# Reshaping a minibinder against a Rhodococcus pyridoxamine 5'-phosphate oxidase domain protein

The starting design was a helical minibinder of 93 residues, modelled with its third and fourth helices lying against the target, a pyridoxamine 5'-phosphate oxidase N-terminal domain-containing protein from Rhodococcus. Every structure and binding outcome described here was computed rather than measured.

Target sequence: MTITGTGLDTLLVDRPKEYCERVHHRLVTEQVVWFTTVNSRGVAAPNPVWFYWDGARIVVAHDNRAHRLAHLRRNSGIVLHFDCGSHGRDIVVMEGKAELATTPDIGPDAGYLEKYRRPIDEMFGGVESFLQSHRALTFIEPTRLRGW

Starting binder sequence: GYLSEEDLEKIRELIERLREVVEKFEELSDEEEAKEYIELVKELAKYDNDIAKMVAKIYANVVKRAGGDKKAKRELLLKKLDFVKMFVMELEY

Predicted structure:
Amino acid sequence: MTITGTGLDTLLVDRPKEYCERVHHRLVTEQVVWFTTVNSRGVAAPNPVWFYWDGARIVVAHDNRAHRLAHLRRNSGIVLHFDCGSHGRDIVVMEGKAELATTPDIGPDAGYLEKYRRPIDEMFGGVESFLQSHRALTFIEPTRLRGW
Amino acid sequence: GYLSEEDLEKIRELIERLREVVEKFEELSDEEEAKEYIELVKELAKYDNDIAKMVAKIYANVVKRAGGDKKAKRELLLKKLDFVKMFVMELEY
Repeated sequence: MTITGTGLDTLLVDRPKEYCERVHHRLVTEQVVWFTTVNSRGVAAPNPVWFYWDGARIVVAHDNRAHRLAHLRRNSGIVLHFDCGSHGRDIVVMEGKAELATTPDIGPDAGYLEKYRRPIDEMFGGVESFLQSHRALTFIEPTRLRGW
Repeated sequence: GYLSEEDLEKIRELIERLREVVEKFEELSDEEEAKEYIELVKELAKYDNDIAKMVAKIYANVVKRAGGDKKAKRELLLKKLDFVKMFVMELEY
């Protein structure tokens, strides 16, 4: 048997059922995740971001002026983690490589837009305005998961 | 980026002042809250037009959605201002 995928279910295969359910629940329901890139000085640069789990990959849209875009062009390695609570109760840390989209006409997945439809409308005036300021996307397939 | 650390610090201070005004909304008349909020939006615009426009749109849209419910308006505005903090973080070096 050859296991060639790095999909989330493969990373969770030996974990307790309750933890697997919490990871999936958080991927679907959390509004914000910490997205950490490596800057030009080799230092971790975490930022809170909106994200969408499409069932296989995490999708992040980036402001056109975001400095992390330059980080990602130099080093595609990233870490994603959720808040763990004041006492570290629920730990989810994901490693991966950010695949930066090279076709600027492609916007985020319809699921991303529906997840954030209300704040997009209220903060940007609609999807068109949001997409004009957020033309870069990254797609992240988790390759390692840490936590419990 | 084109925003200095000094400008980013001013933007962060103004966003916190916006939160303070919103937290007092139940103590303010509708006219007083709009005046204080708009004054801070004008100050934000001195540093970044995109952030100022976002904050202004948030107020207009949330006021419309909340109707006359002051508590709902406060809660919705604070949540959206928290998202604004996230978007400001993207602009840091």

The middle of the interface was hydrophobic. From helix 3, binder M54, K57 and I58 gathered around target M123, with the first two also reaching F124. From helix 4, binder F83 and F87 spanned target W50 and M123, while binder M86 lay across target V32, P48, V49 and W50.

Polar contacts flanked this patch. On one side, binder N61, R65 and K80 converged on target E122. On the other, binder D48 and D50 paired with the target's own R65, binder E90 paired with target R68, and both ends of the binder chain met target H67. This design was the first lead.

## N61K

Binder N61, on helix 3, rested against target E122 and hydrogen-bonded to its backbone. With lysine in its place, predicted binding held steady against the starting design.

The lysine gave up the hydrogen bond but stayed against E122 and formed a salt bridge with target D121. Binder K57 also picked up target E122 and G125. One polar interaction had probably been traded for another of similar worth, and the change was not kept.

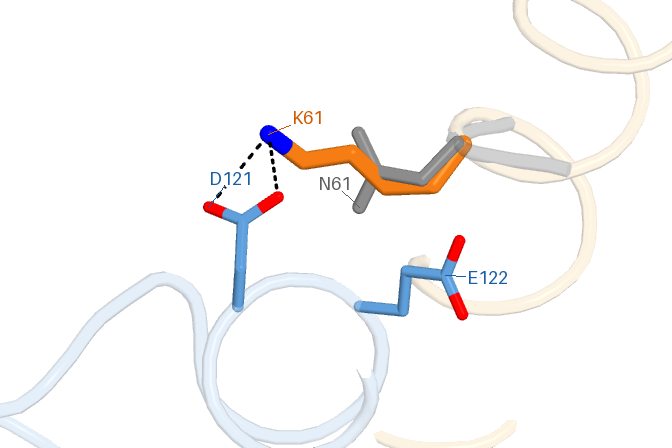
N61K beside target D121 and E122, with the old side chain in gray, the new one in orange and target residues in blue. In every panel, a dashed line is a polar contact in that particular model; the discussion ignores those that don't recur across predictions.

## F83Y

Binder F83, which lay against target W50, P119 and M123 from helix 4, became tyrosine. This variant was expected to bind more strongly than the current lead.

The tyrosine ring had the same partners, and no new hydrogen bond appeared, so the contacts did not explain the gain. The hydroxyl may simply have suited a partly exposed edge of the patch. F83Y was carried forward as the new lead.

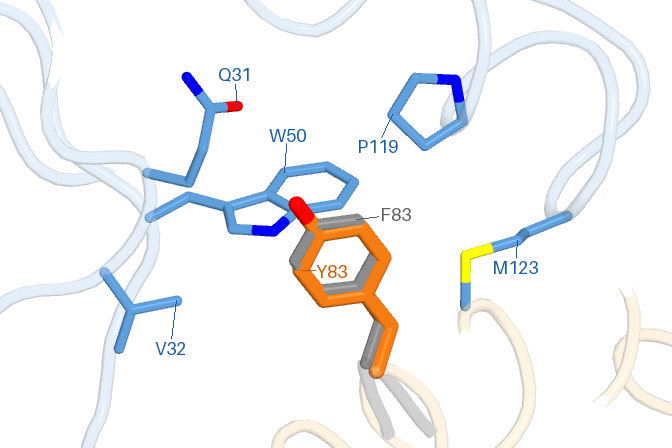
F83Y among target Q31, V32, W50, P119 and M123.

## R65N

Asparagine replaced binder R65 on helix 3, which had formed a salt bridge with target E122 and leaned on target R118 despite their like charges. Modelled recognition of the target was poorer than in the current lead.

The short amide found no lasting partner, and binder K80 no longer packed against target P119, E122 and M123. The arginine seemed to have supported its neighbour as well as making contacts of its own, and it stayed in the lead.

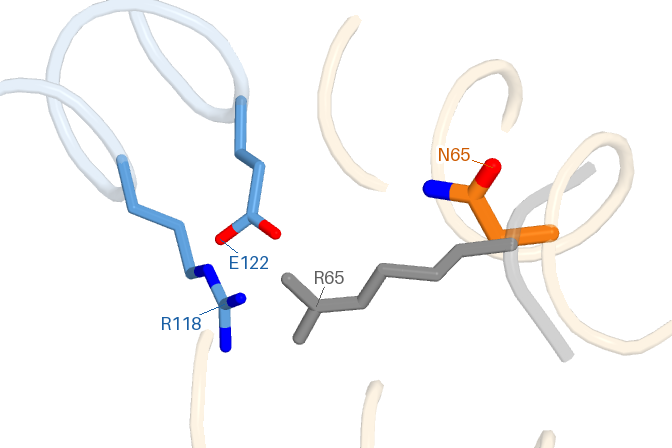
The binder change R65N near target R118 and E122.

## E90I

Near the end of helix 4, binder E90 sat among target D63, A66 and R68, with a salt bridge to R68 and a hydrogen bond to the D63 backbone. It was changed to isoleucine. Predicted binding deteriorated sharply relative to the current lead.

The binder could no longer be placed reliably on the target, leaving no new contacts to interpret. Isoleucine could supply neither polar interaction, and their loss probably far outweighed any relief from having a negative charge next to D63. The glutamate was retained.

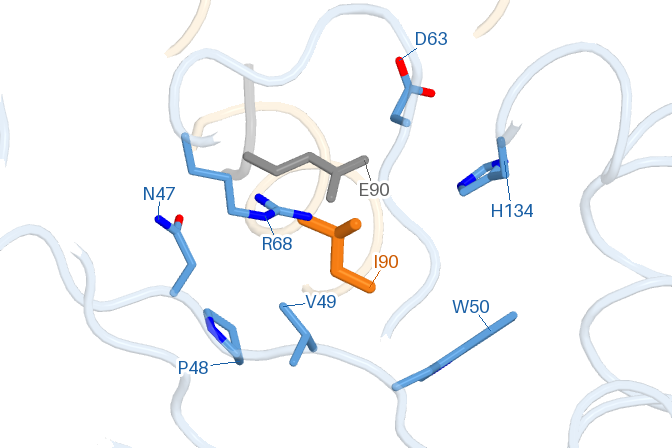
E90I with target N47, P48, V49, W50, D63, R68 and H134.

## R65K

Binder R65, the arginine lying against target R118 and paired with target E122, was next changed to lysine. Binding was expected to be weaker than the current lead's.

The lysine preserved the salt bridge and remained near the positive charge of R118, but no longer packed against that residue. As with asparagine, binder K80 lost its packing against target P119, E122 and M123. Charge alone was apparently insufficient. Arginine's flat guanidinium group can stack against another arginine, which may be what both replacements lacked. The lead was unchanged.

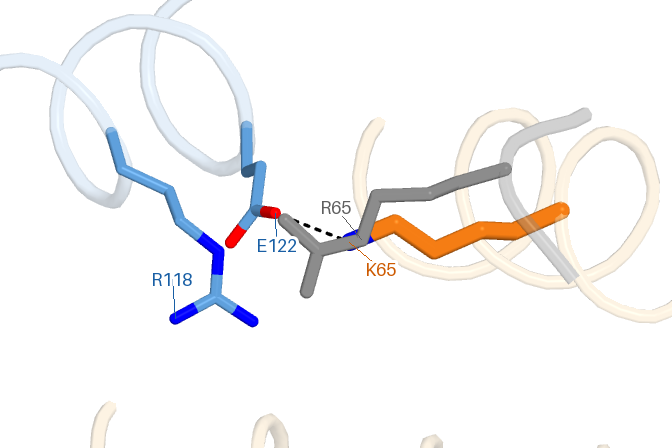
The binder change R65K near target R118 and E122.

## K80Y

On helix 4, binder K80 stretched along target P119, E122 and M123 and formed a salt bridge with E122. This variant put a tyrosine there. Predicted recognition of the target was greatly improved over the current lead.

The tyrosine covered the same residues and hydrogen-bonded to E122. A broad, rigid ring probably fitted the proline and methionine better than a flexible lysine, while still giving the glutamate a polar partner. Elsewhere, binder K57 gained target G125, whereas binder D50 lost its salt bridge to target R65, binder F87 left target H134, and binder E90 lost its hydrogen bond to the target D63 backbone. K80Y joined F83Y in the current lead.

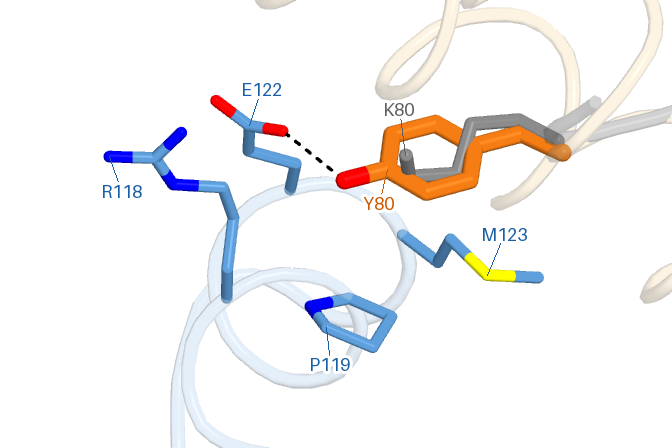
K80Y alongside target R118, P119, E122 and M123.

## F87M

Methionine replaced binder F87, the helix 4 ring that touched target W50, M123 and F124. Computed binding stayed about level with the current lead.

The methionine reached the same partners, although binder K57 slipped off target M123 and binder E90 off target D63. A long hydrophobic side chain appeared able to stand in for the ring. With no gain, the lead kept its phenylalanine.

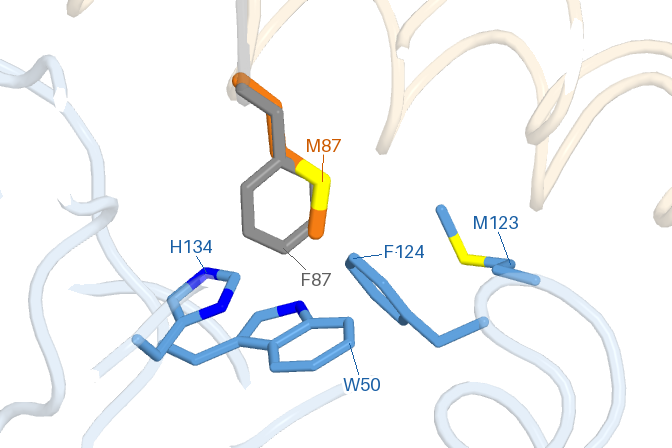
F87M among target W50, M123, F124 and H134.

## F87V

The same binder phenylalanine, set against target W50, M123 and F124, was then changed to valine. This variant was expected to bind more weakly than the current lead.

Valine lost those partners and only grazed target D63. The losses at binder K57 and E90 recurred, and binder M86 also came away from target W50. Taken with the methionine result, this suggested that the position needed enough length to reach the hydrophobic patch. The change was dropped.

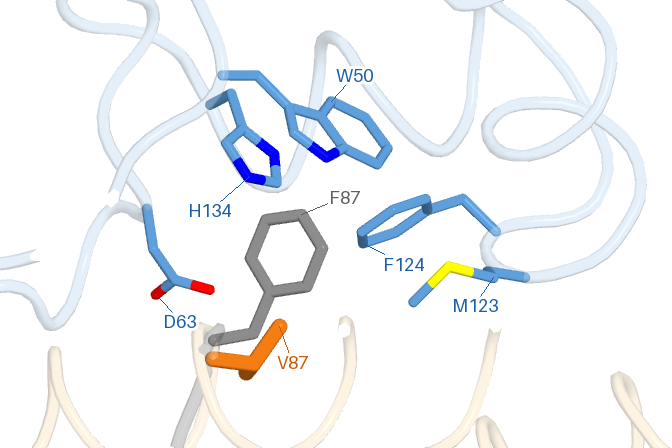
F87V with target W50, D63, M123, F124 and H134.

## M86V

Binder M86 on helix 4, which spread over target V32, P48, V49 and W50, became valine. In the model, the target was recognised less well than by the current lead.

Valine held on to P48 alone. Binder Y83 gained a hydrogen bond to target Q31, and binder F87 reached target F130 and H134, but these evidently did not compensate. Methionine's reach across the target strand was probably what mattered, and M86 stayed.

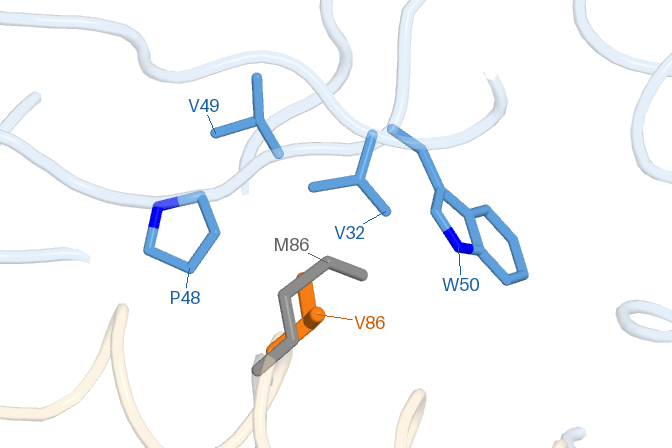
M86V facing target V32, P48, V49 and W50.

## E92M

Binder E92, in the C-terminal loop, only brushed target H67. When it was changed to methionine, predicted binding was essentially unchanged from the current lead.

The methionine made the same glancing contact. The side chain probably lay too far out for its charge or hydrophobicity to count, and the change was not taken forward.

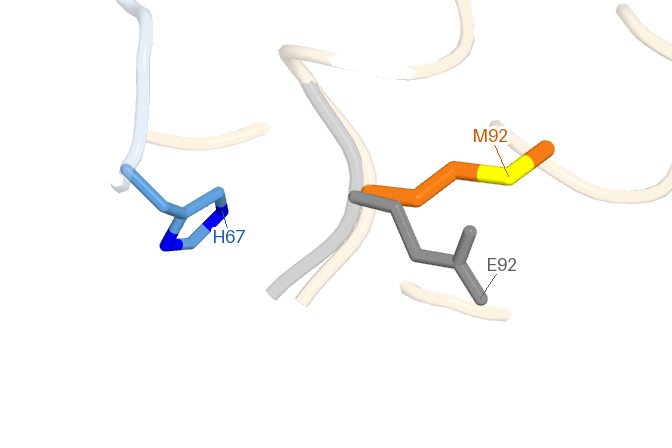
E92M near target H67.

## Y83G

Glycine replaced binder Y83, whose ring lay against target W50, P119 and M123. The expected binding was weaker than that of the current lead.

Only a faint contact with M123 remained. Binder R65 also stopped packing against target R118, binder Y80 lost its hydrogen bond to target E122, and binder M86 left target V32. In exchange, binder D50, F87 and M89 engaged target R65, H134 and P48, respectively. Removing the ring probably left a gap around which the interface shifted, and glycine may also have loosened the helix. The tyrosine was retained.

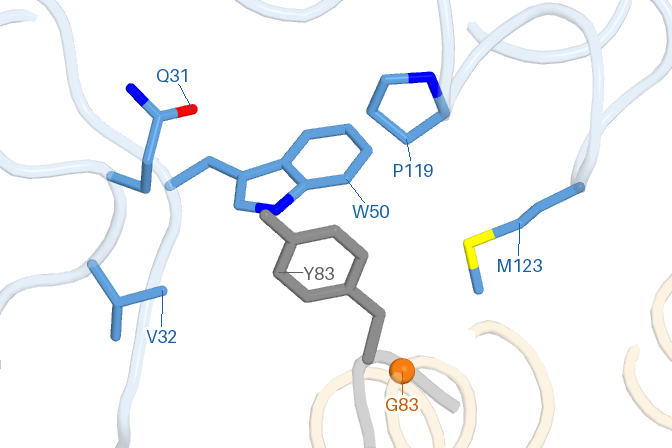
Y83G among target Q31, V32, W50, P119 and M123.

## D48E

Binder D48, a loop residue salt-bridged to target R65, was lengthened to glutamate. Predicted recognition was poorer than in the current lead.

The salt bridge survived, and the only loss was between binder K57 and target M123, so the contacts offered little explanation. The longer, more flexible side chain may have made the same pairing at greater cost. The lead kept its aspartate.

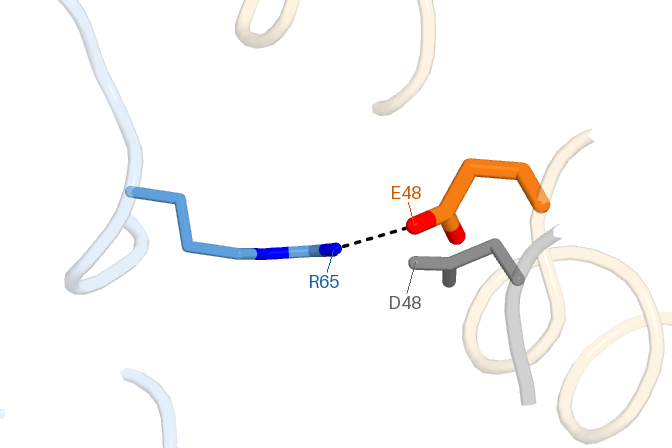
The binder change D48E beside target R65.

## L91F

At the end of helix 4, binder L91 rested on target R65 while its backbone hydrogen-bonded to target H67. With phenylalanine there, modelled binding held steady against the current lead.

The new residue kept both interactions and added target D63, while binder E90 exchanged its packing against D63 for a hydrogen bond to that residue's backbone. This edge seemed to accommodate a larger hydrophobic group without rewarding it, and leucine remained.

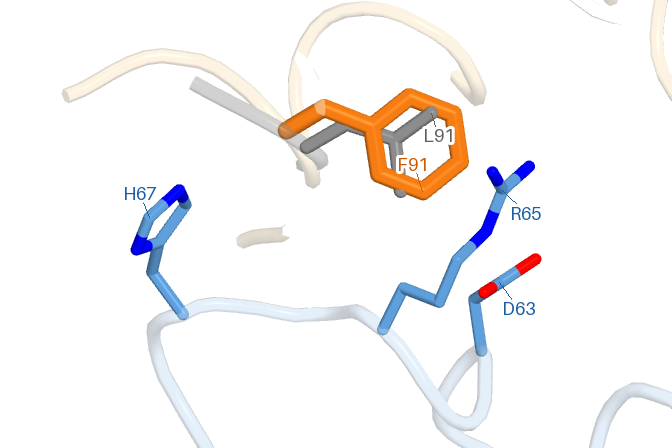
L91F with target D63, R65 and H67.

## M89F

Binder M89 on helix 4 only skimmed target P46, N47 and P48, and was changed to phenylalanine. Binding was expected to be on par with the current lead's.

The ring settled against N47 and P48, while binder E90 lost its packing against target D63. The added contact may have been too peripheral to matter, or may have been offset by that loss. The change was not adopted.

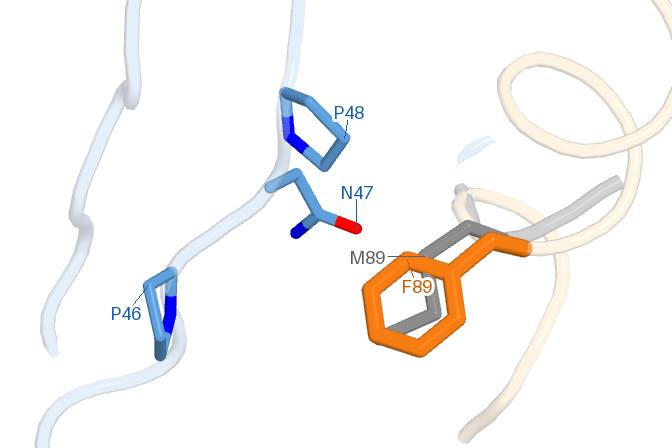
M89F next to target P46, N47 and P48.

## N61R

Arginine replaced binder N61, which still lay against target E122 and hydrogen-bonded to its backbone. Computed recognition of the target was far poorer than in the current lead.

The arginine touched E122 but made neither asparagine's hydrogen bond nor the salt bridge to target D121 that lysine had found in the starting design. Binder K57 also lost target M123 and G125. A bulky, unpaired charge may have disturbed this part of helix 3, though the contacts only partly accounted for so large a drop. The asparagine stayed.

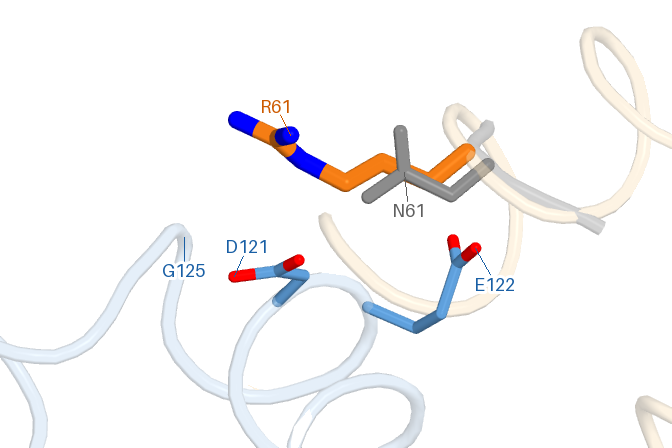
N61R beside target D121, E122 and G125.

## The final design and what the target wants

The best design overall was K80Y/F83Y. Its interface was modelled with confidence, and its predicted binding was far better than the starting design's, with K80Y providing the larger step.

Final binder sequence: GYLSEEDLEKIRELIERLREVVEKFEELSDEEEAKEYIELVKELAKYDNDIAKMVAKIYANVVKRAGGDKKAKRELLLKYLDYVKMFVMELEY

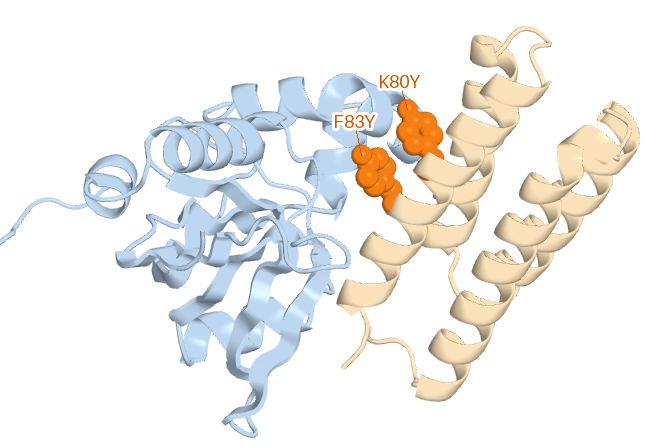
The whole final complex, with the target in pale blue, the binder in pale orange and the side chains changed by K80Y/F83Y as orange spheres.

The predictions favored large side chains along binder helix 4, covering the target's hydrophobic surface from P48 and W50 to P119, M123 and F124. Tyrosine was preferred at binder position 80, where it combined packing with a hydrogen bond to target E122, and also at position 83. Position 86 favored the reach of methionine, and position 87 accepted phenylalanine or methionine. Binder M54, K57 and I58 covered the same patch from helix 3 but were never varied.

On the polar flanks, the predictions favored particular shapes as well as charges: binder R65 against target R118 and E122, binder D48 against target R65, and above all binder E90 against target R68. At binder position 61, asparagine and lysine, each with a polar partner, did about equally well. The changes tried at binder positions 89, 91 and 92 made little difference.

The models argued against shrinking the central side chains, as in Y83G, M86V and F87V, against replacing binder R65 with either asparagine or lysine, and against lengthening D48 to glutamate. The heaviest predicted penalties came from a hydrophobic isoleucine at binder position 90 and an arginine at position 61.